Reading substitutions in a nanobody against GcvH

The target is GcvH from the Asgard group of archaea, the lipoyl carrier protein of the glycine cleavage system. The site combines exposed beta strands with neighboring helices and loops, offering backbone groups, hydrophobic patches and several acidic side chains. The binder is a nanobody, whose three recognition loops are called CDR1, CDR2 and CDR3. Every structure and outcome here is computed, with no experimental confirmation.

Target sequence: MTEEIVIKDKYVIKKEPFKYTKTHEWLLEQEDGTWLYGITGYAATELGELAFVEFPEVGDTFEAEESMGVIEALKTVSDYYAPFDCEVVEIHEELEDDANIIHEDCYGEGWMLKVKPTNGTDTLITAEEYAEIVKKEIEH

Starting nanobody: EVKLVESGGGLVQPGGSLRLSCAASGSHANLHIMGWYRQTPGKQRDLVADIRLDGSTIYGDSVKGRFTISRDNTKNTVYLQMNSLKPEDTAVYYCYGRQLLGGEYWGQGTQVTVSS

Modelled complex:
């Protein structure tokens, strides 16, 4: 069972083994050394109803903080970013037909990509560090 | 990419008013946060005000009660109404925008000078 941080009785942040970015993405390392990637519950809530997720192609490579694609919500659009230098090894194609899965289970079935690091993962932050970012955004 | 274009700066007497505008254009110009920062020479940029798509706002302490931020989401434009201007408000004012998941953008800046 993964422990959680809950902010304002609403925003759930999963603790270890989940890792985070400053741009509201979560990462979960798999046994084969690849990482599952998605957006956090805070990000999903703030985006609201989702219309479309634009994916890269499997095999595409990115540098840390480079845009890998776009999430379109009904009221806004946002890029989502590489968590570290990486190669895309899998996309969650079902989200192309039903992006609402992200709202149903953002830390589980709402995963978006599987990526393989190409230059380490030192960019990632802990749930506690990410929680402080969320608290600041909520207050100011 | 998004481009931010500012207007409305200038010279005004203490106690006067100015209205700044900033329009976002380009792909994905429907920014989650739009707002204004200001900078005096030798100092870092300070938050003046920002506003989210839902209309919620944050103001810097020194401008609360005097400045009002608003946005027109159909034009992707943010406005800053500056009343009761003081010499301390003299600065370059930069338009700022951000997507929810990152993606920060800055305007070129517009000079506001408050002097008798």

Numbering runs sequentially along each chain and follows no antibody scheme. At the start, the binder's CDR1 lies against target V70 and K75 to V77, while CDR2 reaches target E46, T76, E137 and H140. CDR3 spans the target's strand from S78 to Y81 and its helical residues A43, E46 and L47. Each mutant is made from the best design so far, called the incumbent, and every substitution is in the binder.

The first mutant is H32Y, in CDR1, where the histidine only grazes target E46 and T76. With this substitution, binding is predicted to be better, and the mutant becomes the incumbent. The tyrosine rests against target E46 and hydrogen bonds to it, while binder L101 gains contact with target Y81. The longer side chain probably bridges a gap that histidine leaves open.

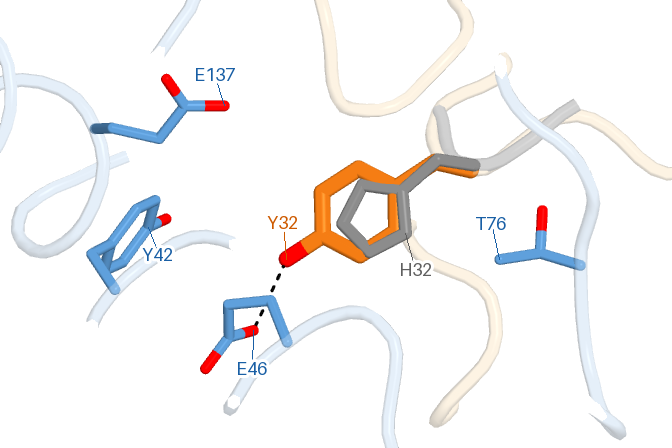
H32Y beside target Y42, E46, T76 and E137, with the old side chain gray, the new one orange and target residues blue. Throughout, dashed lines are the polar contacts of just the one model drawn; the text goes by what most predictions agree on, which may be fewer bonds.

Next, I33V in CDR1 is paired with L101K in CDR3. The isoleucine brushes target E137, while the leucine lies against target H24, S78, Y80 and Y81 and bonds to S78 through its backbone. With both in place, the modelled engagement is far worse than the incumbent's, and the pair is dropped. No reliable bound arrangement emerges. A charge placed among aromatic rings is a plausible cause, though neither substitution is tested alone.

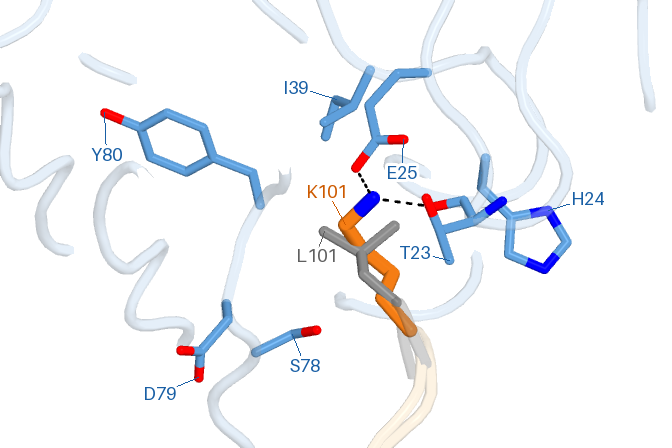
L101K among target H24, E25, I39, S78 and Y80.

L100A shortens a CDR3 leucine that sits against target A43, E46 and L47. This mutant is predicted to underperform the incumbent, so leucine stays. Alanine reaches only target L47, and binder L101 trades target H24 and Y81 for A43. A methyl group seems too small to cover this helical patch.

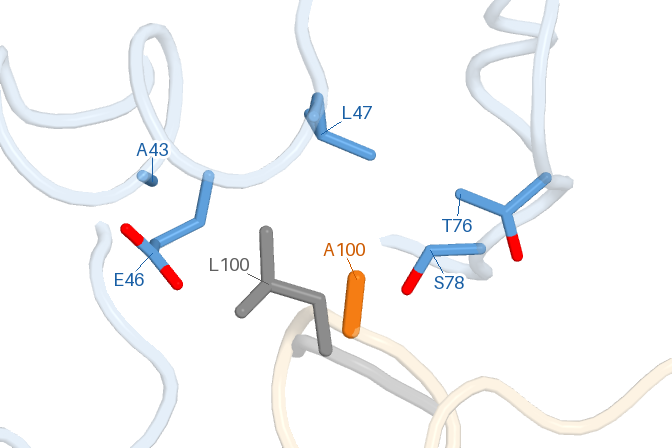
L100A near target A43, E46 and L47.

G103S adds a side chain to a CDR3 glycine whose backbone hydrogen bonds to target Y81. Built from the incumbent, this is the weaker predicted binder and is set aside. Serine also bonds to target Y81, so the contacts do not explain the loss well. Glycine may permit a backbone shape that serine disfavors.

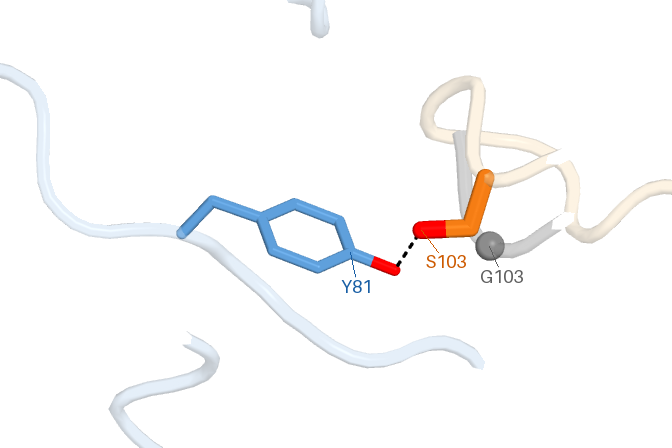
G103S beside target Y81.

N30T and Q99F change CDR1 and CDR3 together. The asparagine touches target T76 and bonds to it through its backbone; the glutamine touches target S78 and hydrogen bonds to D79 and Y81. If both are replaced, binding is expected to be poorer, and the incumbent stands. Threonine only skims target T76 and V77, phenylalanine finds no lasting partner, and binder L101 loses its hold on target S78. Phenylalanine cannot supply the amide's hydrogen bonds, but either substitution could be responsible.

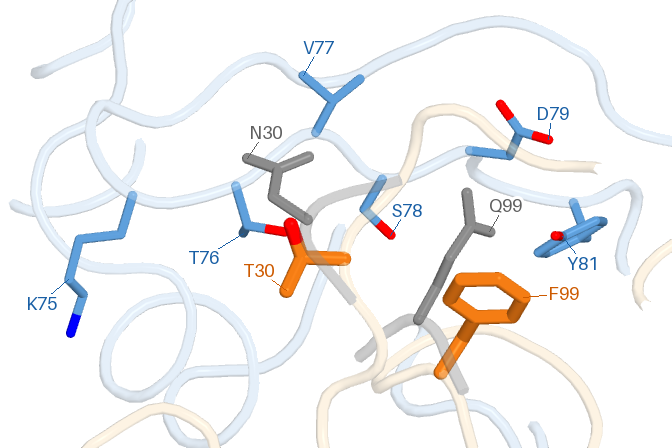
Q99F and N30T along target T76, V77, S78, D79 and Y81.

R52T replaces a CDR2 arginine that hydrogen bonds to the backbone of target E137 and H140. With threonine in place, the target is engaged about as well in the prediction, and the incumbent is retained. Threonine leans on target H140 and binder S56 bonds to that residue's backbone, while binder L53 and L101 lose contact with target T76 and Y81, respectively. The gains and losses may roughly cancel.

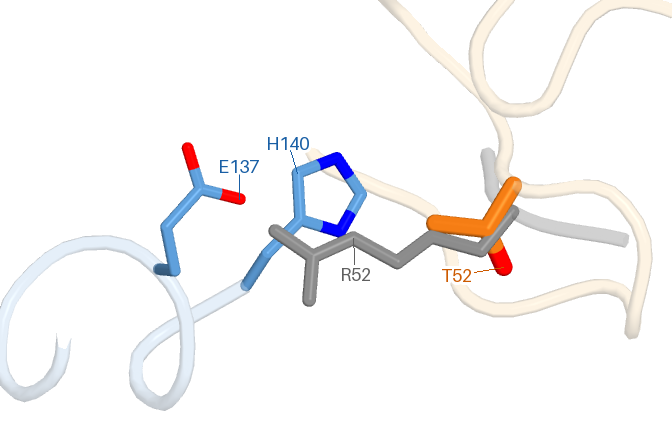
R52T near target E137 and H140.

H28K alters a CDR1 histidine resting on target V70 and V77. The mutant is predicted to outperform the incumbent and takes its place. Lysine keeps the contact with target V77 and forms a salt bridge with D79, while binder L101 shifts from target H24 and S78 toward T23 and E25. Lysine probably suits this spot because its hydrocarbon stem can lie on a valine while its charged tip reaches an acid.

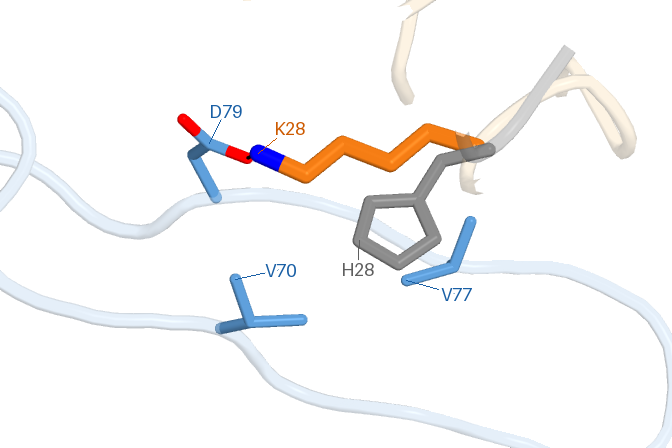
H28K beside target V70, V77 and D79.

L100F puts an aromatic ring where leucine meets target A43, E46 and L47. The resulting mutant is the weaker binder by computation and is not kept. Phenylalanine adds target H24 and Y42 to those contacts, but binder Y32 stops packing against target E46, and binder L101 shifts back to target H24 and S78. The rigid ring may unsettle its neighbors, so touching more of the target need not mean fitting it better.

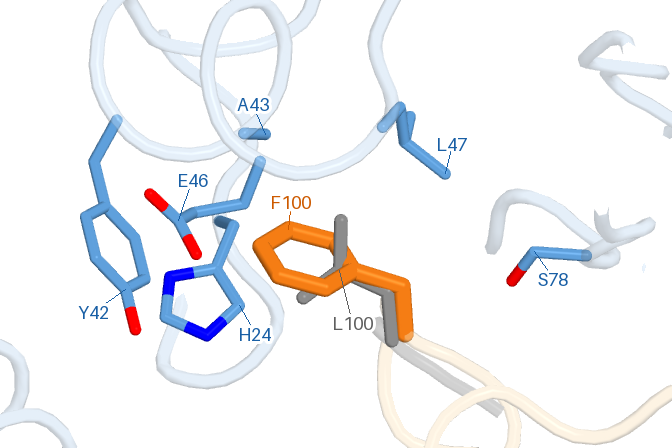
L100F among target H24, Y42, A43, E46 and L47.

Q99N and L100M alter adjacent CDR3 residues. The glutamine contacts target S78, D79 and Y81, and the leucine covers target A43, E46 and L47. If both substitutions are made, binding is predicted to improve, and both are carried forward. Asparagine gives up target D79 but hydrogen bonds to S78 and Y81, methionine extends to target H24 and Y42, and binder N30 gains a backbone-to-backbone bond with target V77. Methionine reaches the same residues as phenylalanine, perhaps with less strain because it is flexible, but the credit belongs to the pair.

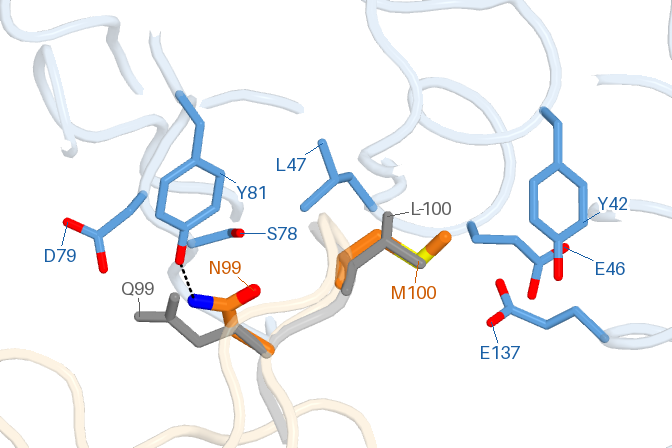
L100M and Q99N near target Y42, E46, L47, S78, D79 and Y81.

L53T places a smaller, polar residue in CDR2, where leucine lies against target K75 and T76. With it in place, modelled engagement is about equal to that of the incumbent, which is retained. Threonine hardly reaches those residues, but the backbone of binder Y32 now bonds to target T76, possibly offsetting the lost packing.

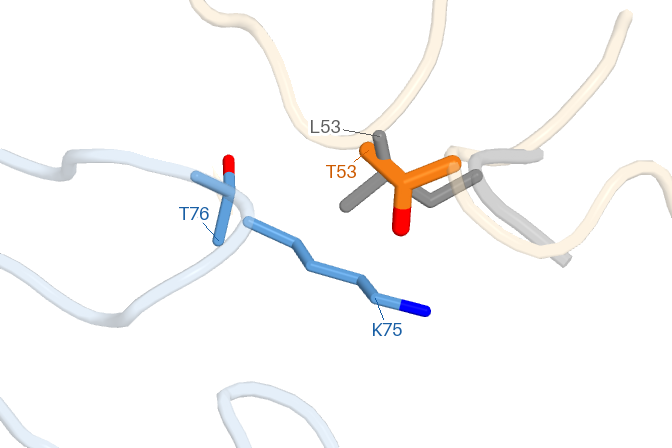
L53T beside target K75 and T76.

M100L and L101M exchange two CDR3 side chains. The methionine covers target H24, Y42, A43, E46 and L47; the leucine touches target H24, I39, Y80 and Y81, with a backbone bond to S78. The mutant is predicted to fall far below the incumbent and is discarded. Binder position 100 loses target H24 and Y42, and position 101 trades target Y81 for packing on E25 and S78. Binder N99 loses its hydrogen bonds to target S78 and Y81, as does binder N30 to target V77. The placement of these hydrophobic shapes apparently supports the surrounding polar contacts.

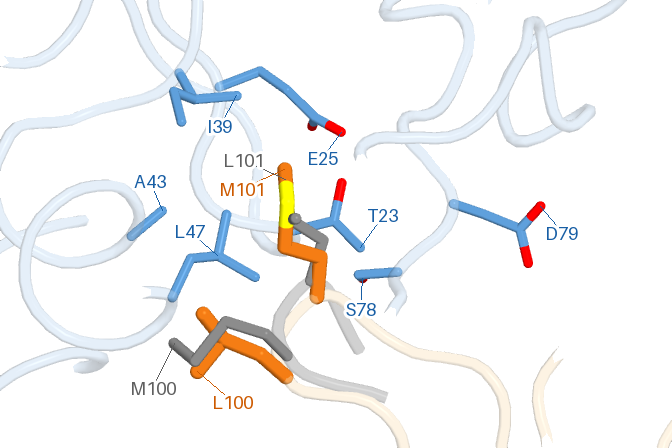
L101M and M100L among target E25, I39, A43, L47 and S78.

M100P and G103A replace that same methionine on the helical patch and the glycine, which in this incumbent only grazes target Y81. This mutant is by far the weaker predicted binder, and the incumbent stays. There is no dependable placement from which to read contacts. Both substitutions restrict the backbone and could distort CDR3, but their effects cannot be separated.

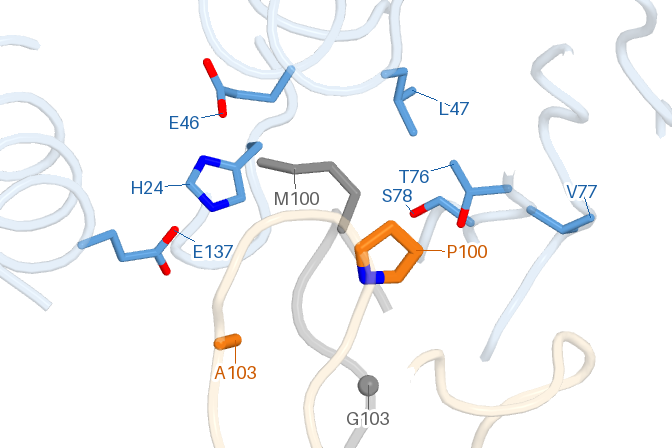
M100P and G103A with target H24, E46, L47 and S78.

N30K lengthens and charges a CDR1 residue that touches target T76 and bonds through its backbone to T76 and V77. If it is made, binding is expected to be much poorer, so the incumbent keeps asparagine. The complex is too uncertain for contacts to explain why. Possibly the lysine lacks room in these surroundings.

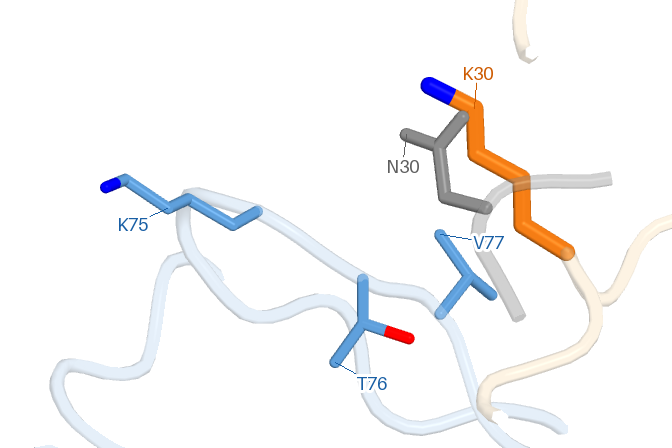
N30K beside target K75, T76 and V77.

L53E in CDR2 comes with N99Y in CDR3. The leucine rests on target K75 and T76, and the asparagine hydrogen bonds to target S78 and Y81. With both in place, predicted engagement is far worse than the incumbent's, and neither is kept. No trustworthy complex results. Tyrosine may be too bulky beside the strand, echoing the mutant containing Q99F, although the new glutamate could also contribute.

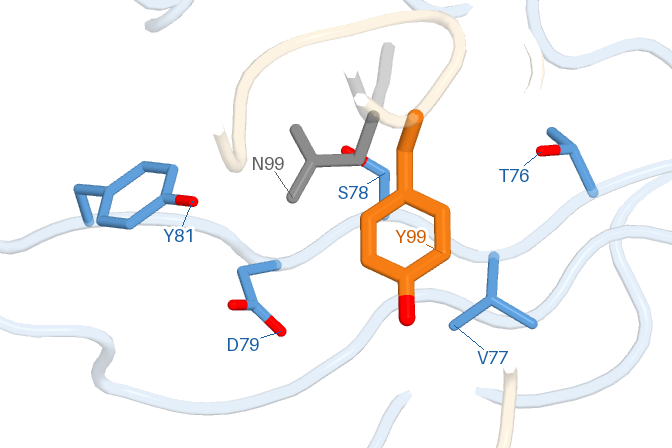
N99Y along target V77, S78, D79 and Y81.

R52N shortens the CDR2 arginine, which here bonds to the backbone of target E137. The mutant roughly matches the incumbent in predicted binding and is not adopted. Asparagine settles against target H140, as do binder I33 and D50, the latter adding a hydrogen bond. As with R52T, contacts around target H140 seem to compensate for the arginine.

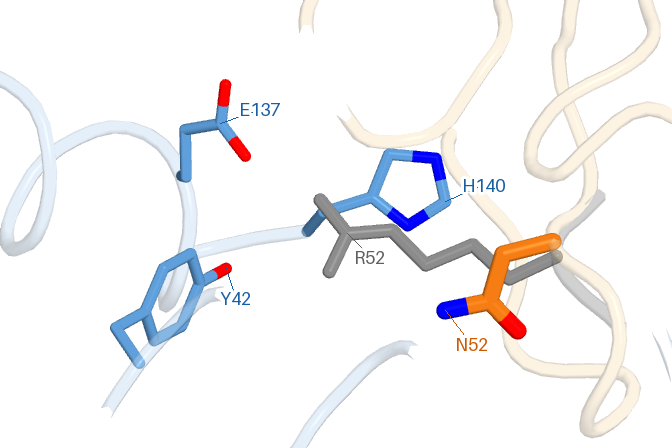
R52N near target Y42, E137 and H140.

N30K and L53T are now combined, replacing the asparagine at target T76 and V77 and the leucine at target K75 and T76. This mutant is the stronger predicted binder and becomes the incumbent. Binder K30 preserves the backbone bonds, lies along target T76 and V77, and hydrogen bonds to the backbone of target L74. Binder T53 makes little contact, and binder Y32 again gains its backbone bond to target T76. Against the same incumbent, N30K alone is far worse and L53T alone is neutral, so the gain needs both. The smaller threonine plausibly makes room for the lysine.

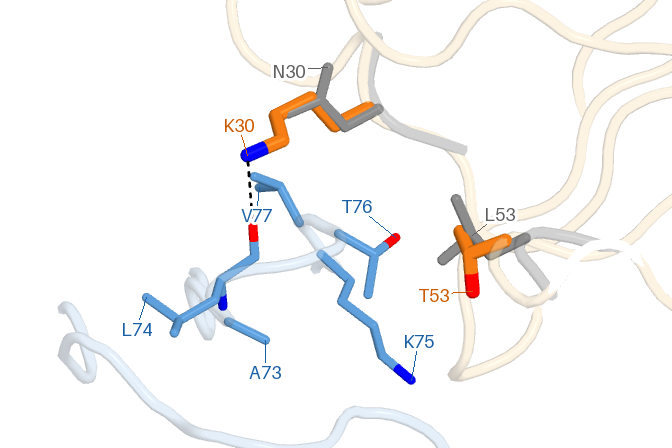
N30K and L53T beside target L74, K75, T76 and V77.

The best design overall carries H28K, N30K, H32Y, L53T, Q99N and L100M. It is predicted to bind far better than the start, with a confidently modelled interface.

Final nanobody: EVKLVESGGGLVQPGGSLRLSCAASGSKAKLYIMGWYRQTPGKQRDLVADIRTDGSTIYGDSVKGRFTISRDNTKNTVYLQMNSLKPEDTAVYYCYGRNMLGGEYWGQGTQVTVSS

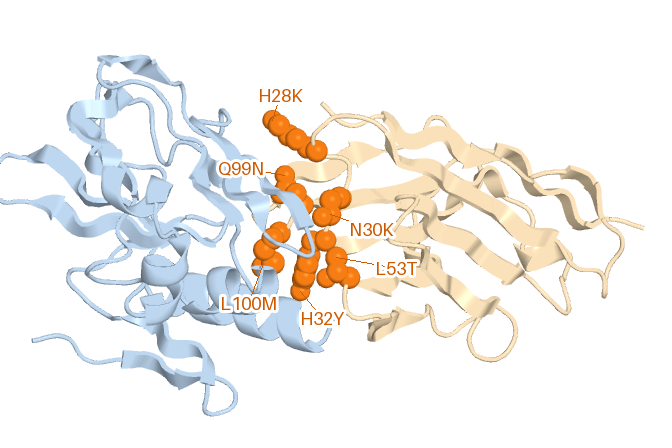
The whole final complex, with the target pale blue, the binder pale orange and side chains that differ from the start as orange spheres.

The predictions favor a binder whose CDR1 and CDR3 share the target's stretch from L74 to Y81 while covering the adjacent helical patch. In CDR1, they favor lysine at 28 for target D79, tyrosine at 32 for target E46, and lysine at 30 for the backbone of target L74, provided threonine replaces leucine at 53. In CDR3, they favor a small amide at 99 for target S78 and Y81 together with flexible methionine at 100 for target Y42, E46 and L47. They also favor keeping leucine at 101 against target H24, I39, Y80 and Y81, and glycine at 103. Binder R98 pairs with target E137 and binder I58 touches target H140, though neither is varied, while position 52 tolerates smaller polar residues.

The predictions disfavor alanine or phenylalanine at binder position 100, serine at 103, exchanging the side chains at 100 and 101, and lysine at 30 while leucine remains at 53. Aromatic residues at 99, proline at 100 and lysine at 101 also look unpromising, with less certainty because each appears only alongside another substitution.